Target, a Pseudomonas carrier domain-containing protein: MSEIKTLEEMTALATTIVDRLILVSDGHLSKEEVLAVNSMKNQVEIVVTDLMVLHGADEISVPDVLALEGLLQKMADQSLRLL

Starting minibinder, 94 residues: MSEKEKSKKIIEESIEKIRNSDYESDISLEDIDEIFSNPTRIYKKYASKIPISEGTEKAGDLGDAALFLSKSKEGKKEIISHLLEFLEEVKKYI

In silico complex, binder last:
Amino acid sequence: MSEIKTLEEMTALATTIVDRLILVSDGHLSKEEVLAVNSMKNQVEIVVTDLMVLHGADEISVPDVLALEGLLQKMADQSLRLL
Amino acid sequence: MSEKEKSKKIIEESIEKIRNSDYESDISLEDIDEIFSNPTRIYKKYASKIPISEGTEKAGDLGDAALFLSKSKEGKKEIISHLLEFLEEVKKYI
């Protein structure tokens, strides 16, 4: 029943998050908001990098991929709240 | 200087800059962007050697919830704390 998504699907989700953060950044941001936006951009990049490493392994660690997919989905949900 | 030594120096300089900053007043927007970009590039270089860590997952959770919704010193302290944890973790694997 659990199925991992493709790297292409997760990269597309990451692009969606970054596009939303760009839209948030077009508004006036406080220092706290700039810090938070940059923190989220950094974490998206790290999660995608880790997913690339996992997908490139000889045997894919399904639990690790699912955990990172969940984190990326959580970030996607949170980025919608900022719009 | 070797590529490993350059990477460690960059990480160490980022850690020191963050630790020496008064996060209410001293970190400029340009500094924050630079602080994330250099360590992220180094993370990518060594990512196959770095185990997926609780720190990375925890920083993502806190970044999403606490700091977008909070404009407090505690929210900023949490971002800074998790960023320092991330940088120390990256440094271990260079």

The site is a helical surface that mixes hydrophobic target residues, such as Leu35, Ile46 and Leu68, with polar ones, such as Asn42, Glu45 and Asp50. The binder meets it with helices 2, 3 and 4. All structures and binding outcomes here are computed, not measured. Swaps are made in the binder, each variant starting from the best design so far, the parent.

## Variant 1: L29M, F86Y

Binder Leu29 (helix 2) packs on target Val34, and Phe86 (helix 4) on target Ile46. The swaps are predicted to weaken binding. No reliable pose emerges, so either the more flexible methionine or the added hydroxyl could be responsible.

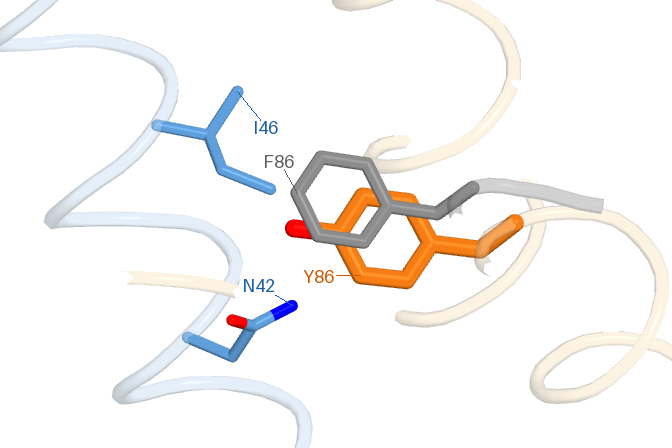
F86Y beside target Asn42 and Ile46, with the old side chain gray, the new one orange and target residues blue. Dashes in these pictures mark polar contacts in a single prediction; the text counts only contacts that most of the models share.

## Variant 2: Y43L, K71A

Binder Tyr43 (helix 2) rests against target Ile46 and Asp50, hydrogen-bonding to the latter; Lys71 (helix 3) has no lasting contact. This variant is a far weaker predicted binder than the parent. Its placement is uncertain, but leucine lacks both ring and hydroxyl, making Y43L the likelier cause.

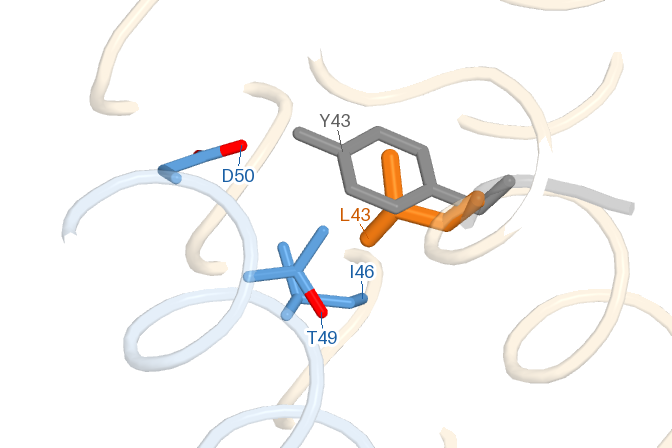
Y43L, overlaid on the parent's pose, near target Ile46, Thr49 and Asp50.

## Variant 3: D33P, Y43I

Both swaps fall in binder helix 2, where Asp33 grazes target Asn38 and Tyr43 holds target Ile46 and Asp50. The modelled interaction becomes much weaker, with no dependable pose. Isoleucine cannot hydrogen-bond through its side chain, and proline may also distort the helix.

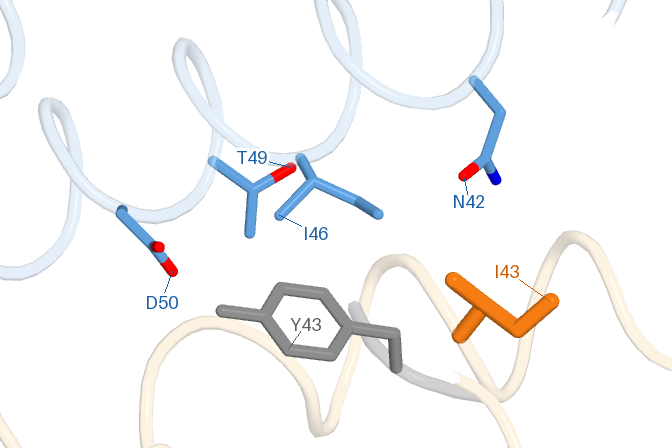
Y43I, overlaid on the parent's pose, near target Asn42, Ile46 and Asp50.

## Variant 4: K44Y, S70N

Binder Lys44 (helix 2) forms a salt bridge with target Glu45, while Ser70 (helix 3) brushes target Glu32. The new sequence is expected to bind more loosely. The pose is unresolved, though losing the charge that pairs with Glu45 is a plausible cost.

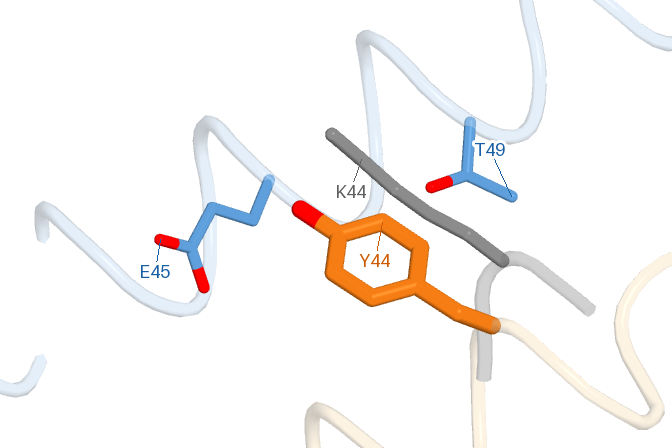
K44Y beside target Glu45 and Thr49.

## Variant 5: Y43E, L67M

Binder Tyr43 hydrogen-bonds to target Asp50; Leu67 (helix 3) has no stable partner. The computed effect is strongly unfavorable, and the binder cannot be placed reliably. Glutamate probably suffers from losing the same bond, and may also repel Asp50.

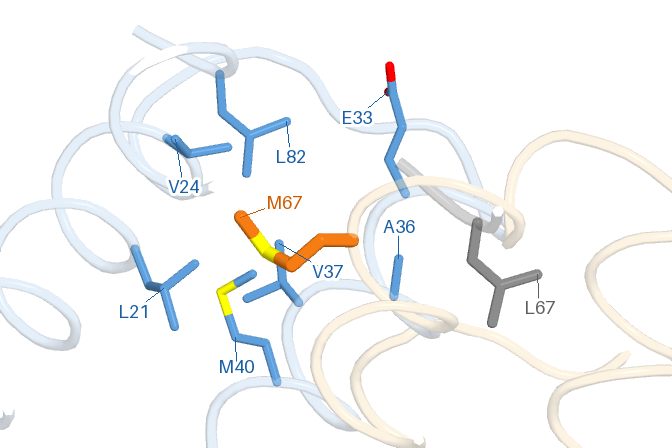
L67M, overlaid on the parent's pose, with target residues including Ala36, Val37 and Met40.

## Variant 6: T56V, L67Q

In binder helix 3, Thr56 only skims target Asp50 and Leu71, and Leu67 makes no consistent contact. The variant is predicted to gain affinity and becomes the parent.

Val56 packs on target Ala67, Leu68 and Leu71, while Gln67 lightly touches target Gln78 and Arg81. Binder Ile32 also reaches target Val34, and binder Ala59 and Leu62 gain backbone hydrogen bonds with target Gln43 and Ser39, respectively. Trading a hydroxyl for a methyl likely suits the greasy patch, and glutamine its polar surroundings, though neither swap is tested alone.

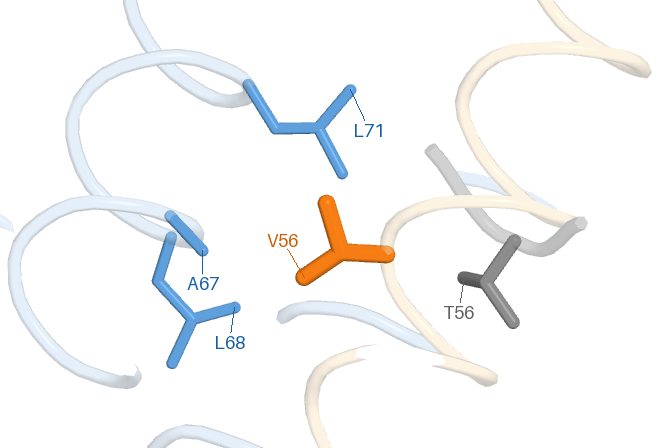
T56V by target Ala67, Leu68 and Leu71, with the old binder overlaid on the new pose.

## Variant 7: Y43F, D64E

Binder Tyr43 now touches target Thr49 as well as Ile46 and Asp50. Binder Asp64 (helix 3) forms a salt bridge with target Lys74 and a hydrogen bond with target Gln78. The swaps are predicted to weaken binding sharply, leaving no trustworthy pose. Both are conservative, suggesting that the tyrosine hydroxyl, the aspartate's length, or both matter.

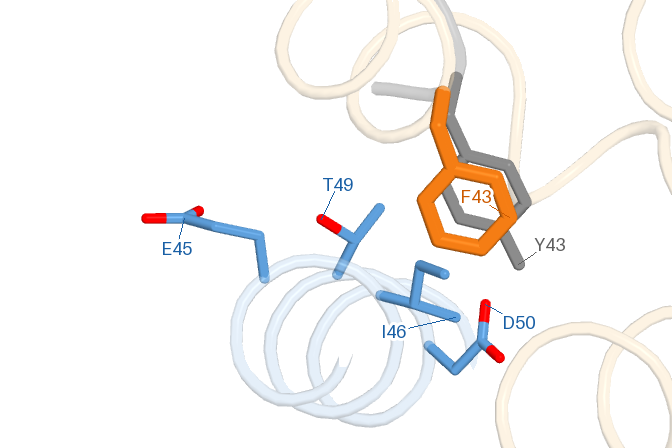
Y43F, overlaid on the parent's pose, near target Glu45, Ile46, Thr49 and Asp50.

## Variant 8: L62I, L69W

In binder helix 3, Leu62 shares a backbone hydrogen bond with target Ser39, and Leu69 lies against target Glu32, Leu35 and Ala36. This is a weaker predicted binder than the parent. Ile62 packs on Ser39 without that bond, and Trp69 finds no steady partner, perhaps being too bulky. Binder Lys44 and Ile79 also lose packing on target Glu45 and Ser39.

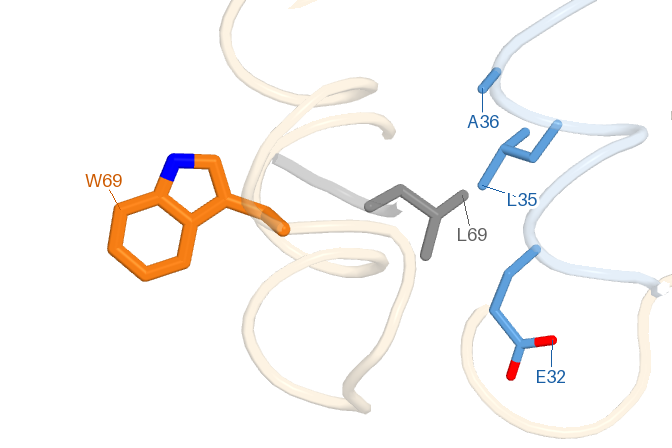
L69W near target Glu32, Leu35 and Ala36.

## Variant 9: Y43F, D64I

Binder Tyr43 bonds to target Asp50, and binder Asp64 to target Lys74 and Gln78. The modelled interaction becomes far weaker, with no settled pose. Neither replacement can make those polar contacts, a likely reason, although their shares cannot be separated.

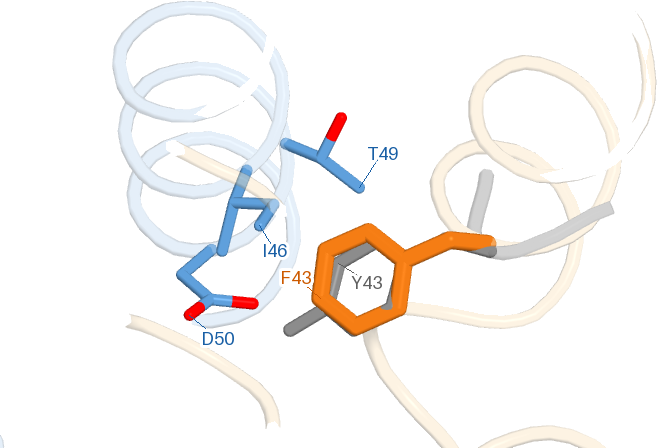
Y43F, overlaid on the parent's pose, near target Ile46, Thr49 and Asp50.

## Variant 10: A59Y, I79M

Binder Ala59 (helix 3) sits against target Gln43 and Ile46, with a backbone hydrogen bond to Gln43. Binder Ile79 (helix 4) packs on target Leu35 and Ser39. The new sequence is expected to bind less tightly.

Tyr59 keeps the backbone bond, packs on target Ile46, Val47 and Leu71, and hydrogen-bonds to target Asp50. But Met79 keeps only Leu35, and binder Leu69 leaves target Glu32 and Leu35. The large ring may win local contacts by shifting the rest of the interface.

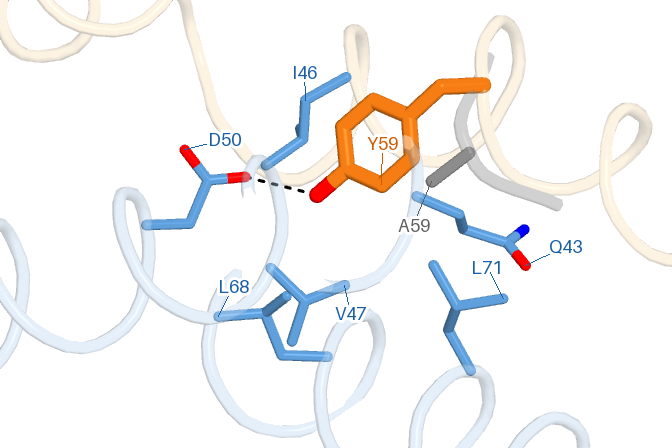
A59Y among target residues including Gln43, Ile46, Val47, Asp50 and Leu71.

## Variant 11: I27R, L29F

Binder Ile27, in a loop, grazes target Lys31, and Leu29 packs on target Val34. The computed effect is strongly unfavorable. Arg27 holds no contact, and Phe29 moves to target Leu35. Binder Ile32, Ile52 and Leu62 lose contacts with target Val34, Leu68 and Ser39, respectively. Repulsion from Lys31 or the ring's bulk may unsettle the binder.

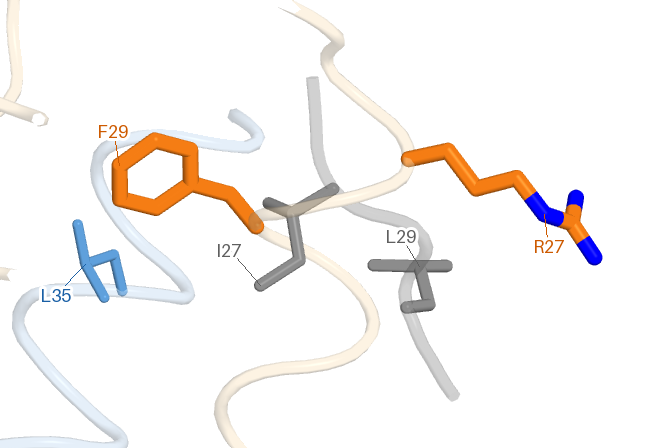
L29F and I27R with target Leu35, the old binder overlaid on the new pose.

## Variant 12: F36T, A59N

Binder Phe36 (helix 2) spans target Leu35, Asn38, Ser39 and Asn42; Ala59 meets target Gln43 and Ile46. The variant is predicted to lose affinity. Thr36 packs only on Asn38, with a backbone hydrogen bond to Asn42. Asn59 adds a bond to Gln43's backbone and reaches target Leu71, but binder Leu62 loses its bond with Ser39. The new polar contacts probably cannot replace the ring's broad coverage.

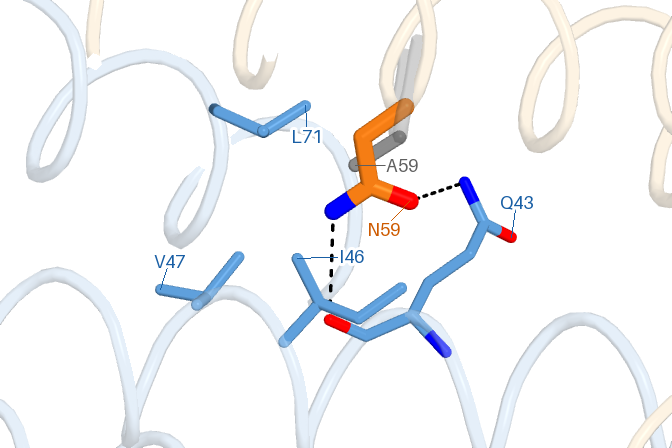
A59N beside target Gln43, Ile46, Val47 and Leu71.

## Variant 13: L29K, G63A

Binder Leu29 touches target Val34, and Gly63 (helix 3) skims target Gln43 and Gln78. The swaps are predicted to leave binding about unchanged, so the parent stays. Ala63 makes backbone hydrogen bonds with both glutamines and packs on target Met75. Lys29 loses contact, and binder Ile32, Ile52 and Val56 each shed some packing, so gains and losses may cancel.

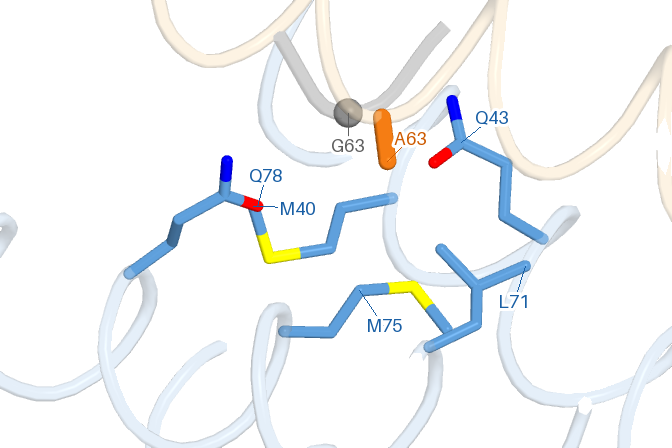
G63A near target Gln43, Met75 and Gln78.

## Variant 14: I52L, D64N

Binder Ile52 (helix 3) nestles among target Asp50, Leu54, Asp64 and Leu68, while the binder's own Asp64 pairs with target Lys74. This is a much weaker predicted binder, with an uncertain pose. Asparagine gives up the salt bridge, and leucine's different branching may fit poorly.

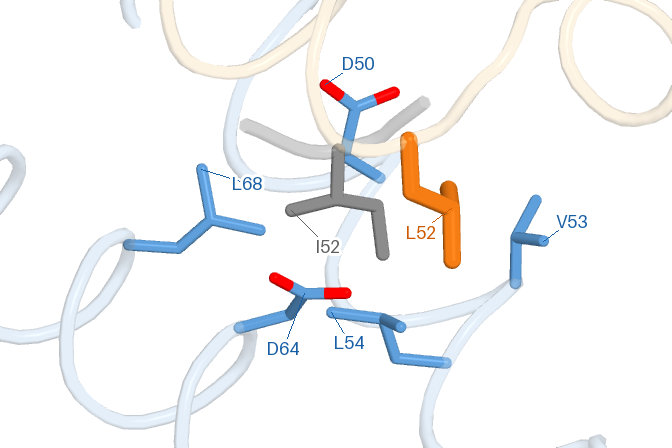
I52L among target Asp50, Val53, Leu54, Asp64 and Leu68.

## Variant 15: L29I, I52L

Binder Leu29 contacts target Val34, and Ile52 fills the spot by target Leu54 and Leu68. The modelled interaction becomes far weaker, again without a reliable pose. Both swaps only change branching. Since I52L recurs while position 29 accepted lysine alongside G63A, shape at 52 is the stronger suspect.

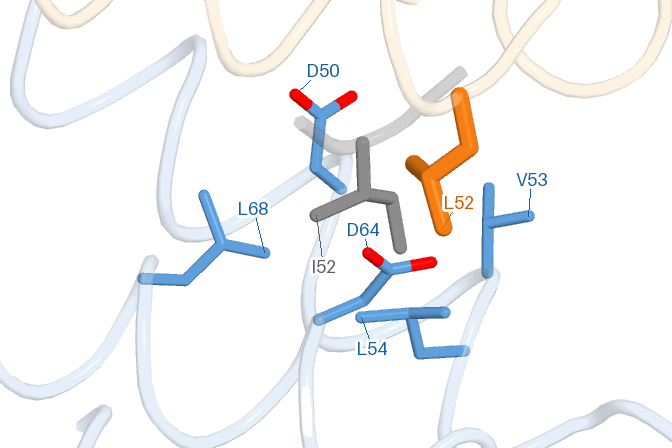
I52L with target Asp50, Val53, Leu54, Asp64 and Leu68.

## Variant 16: P39A, G55S

Binder Pro39 (helix 2) makes no lasting contact, and Gly55 (helix 3) barely reaches target Ile46 and Asp50. The new sequence is expected to bind far more tightly and becomes the parent.

Ser55 hydrogen-bonds to Asp50, while Ala39 stays clear of the target. Helix 2 contacts shift: binder Asp33 packs on target Leu35 and bonds to Asn38, and binder Leu29 moves from target Val34 to Glu32. Binder Asp26 loses a salt bridge with target Lys31. The new hydroxyl likely helps, and replacing proline and glycine may steady both helices, but the credit cannot be divided.

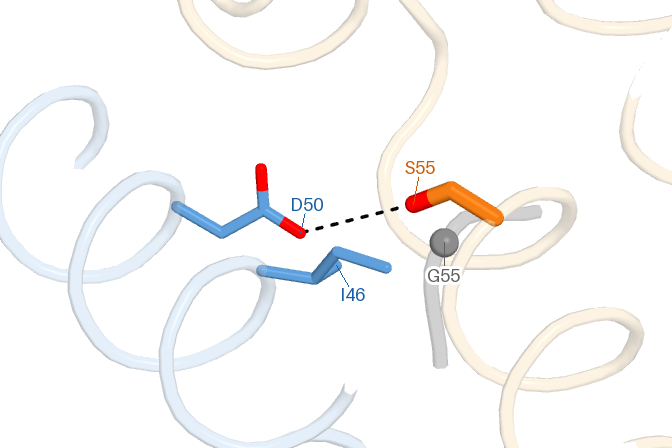
G55S beside target Ile46 and Asp50.

## Variant 17: A66V, L69I

In binder helix 3, Ala66 brushes target Ala36 and Ser39, and Leu69 packs on target Glu32. The computed effect is roughly neutral, and the parent stays. Val66 packs on target Leu35, Ala36 and Ser39, and binder Ser53 bonds to target Asp64. Ile69 only grazes Glu32, however, and Ser55 loses its bond to target Asp50, which may offset the gains.

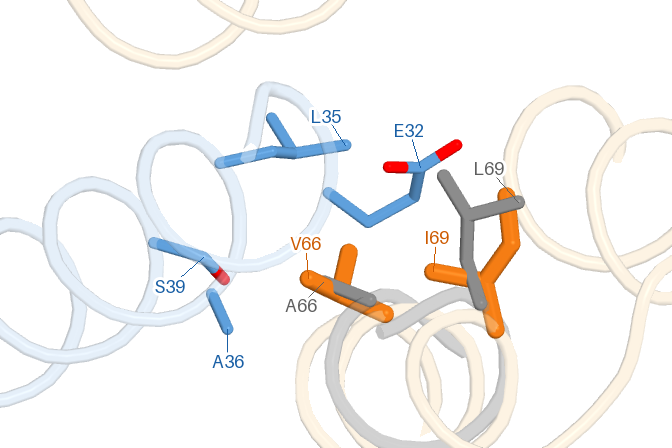
A66V and L69I near target Glu32, Leu35, Ala36 and Ser39.

## The design and its target

The best design is variant 16, carrying P39A, G55S, T56V and L67Q. Its predicted binding is far better than the start's, and its interface is confidently modelled.

Final sequence: MSEKEKSKKIIEESIEKIRNSDYESDISLEDIDEIFSNATRIYKKYASKIPISESVEKAGDLGDAAQFLSKSKEGKKEIISHLLEFLEEVKKYI

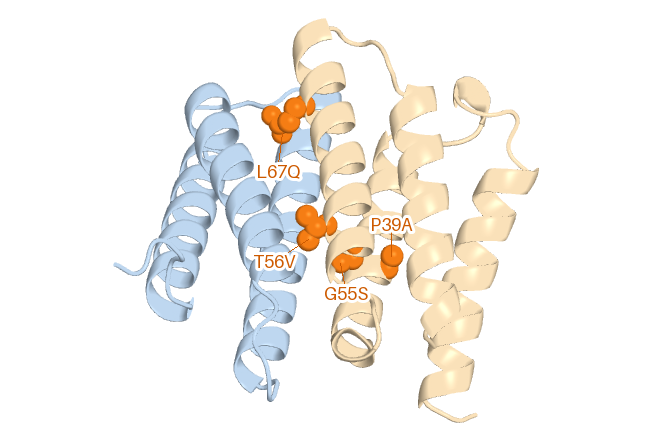
The final complex, target pale blue and binder pale orange, with side chains that differ from the start as orange spheres.

Although swaps always come in pairs, the predictions favor a consistent pattern. Target Asp50 wants hydroxyl donors, from binder Tyr43 and Ser55; every variant lacking Tyr43 fares far worse. The hydrophobic patch around target Leu54, Leu68 and Leu71 suits the beta-branched side chains of binder Ile52 and Val56. Aromatic binder Phe36 and Phe86 cover the region around target Ile46. Binder Lys44 and Asp64 supply opposite charges to target Glu45 and Lys74, though every change at 64 accompanies another suspect swap.

The predictions also favor alanine over proline at binder position 39 and glutamine at 67, each with its partner swap. They argue against leucine at 52, a small residue at 36, bulky rings at 29, 59 and 69, and new local contacts that come at the expense of established ones.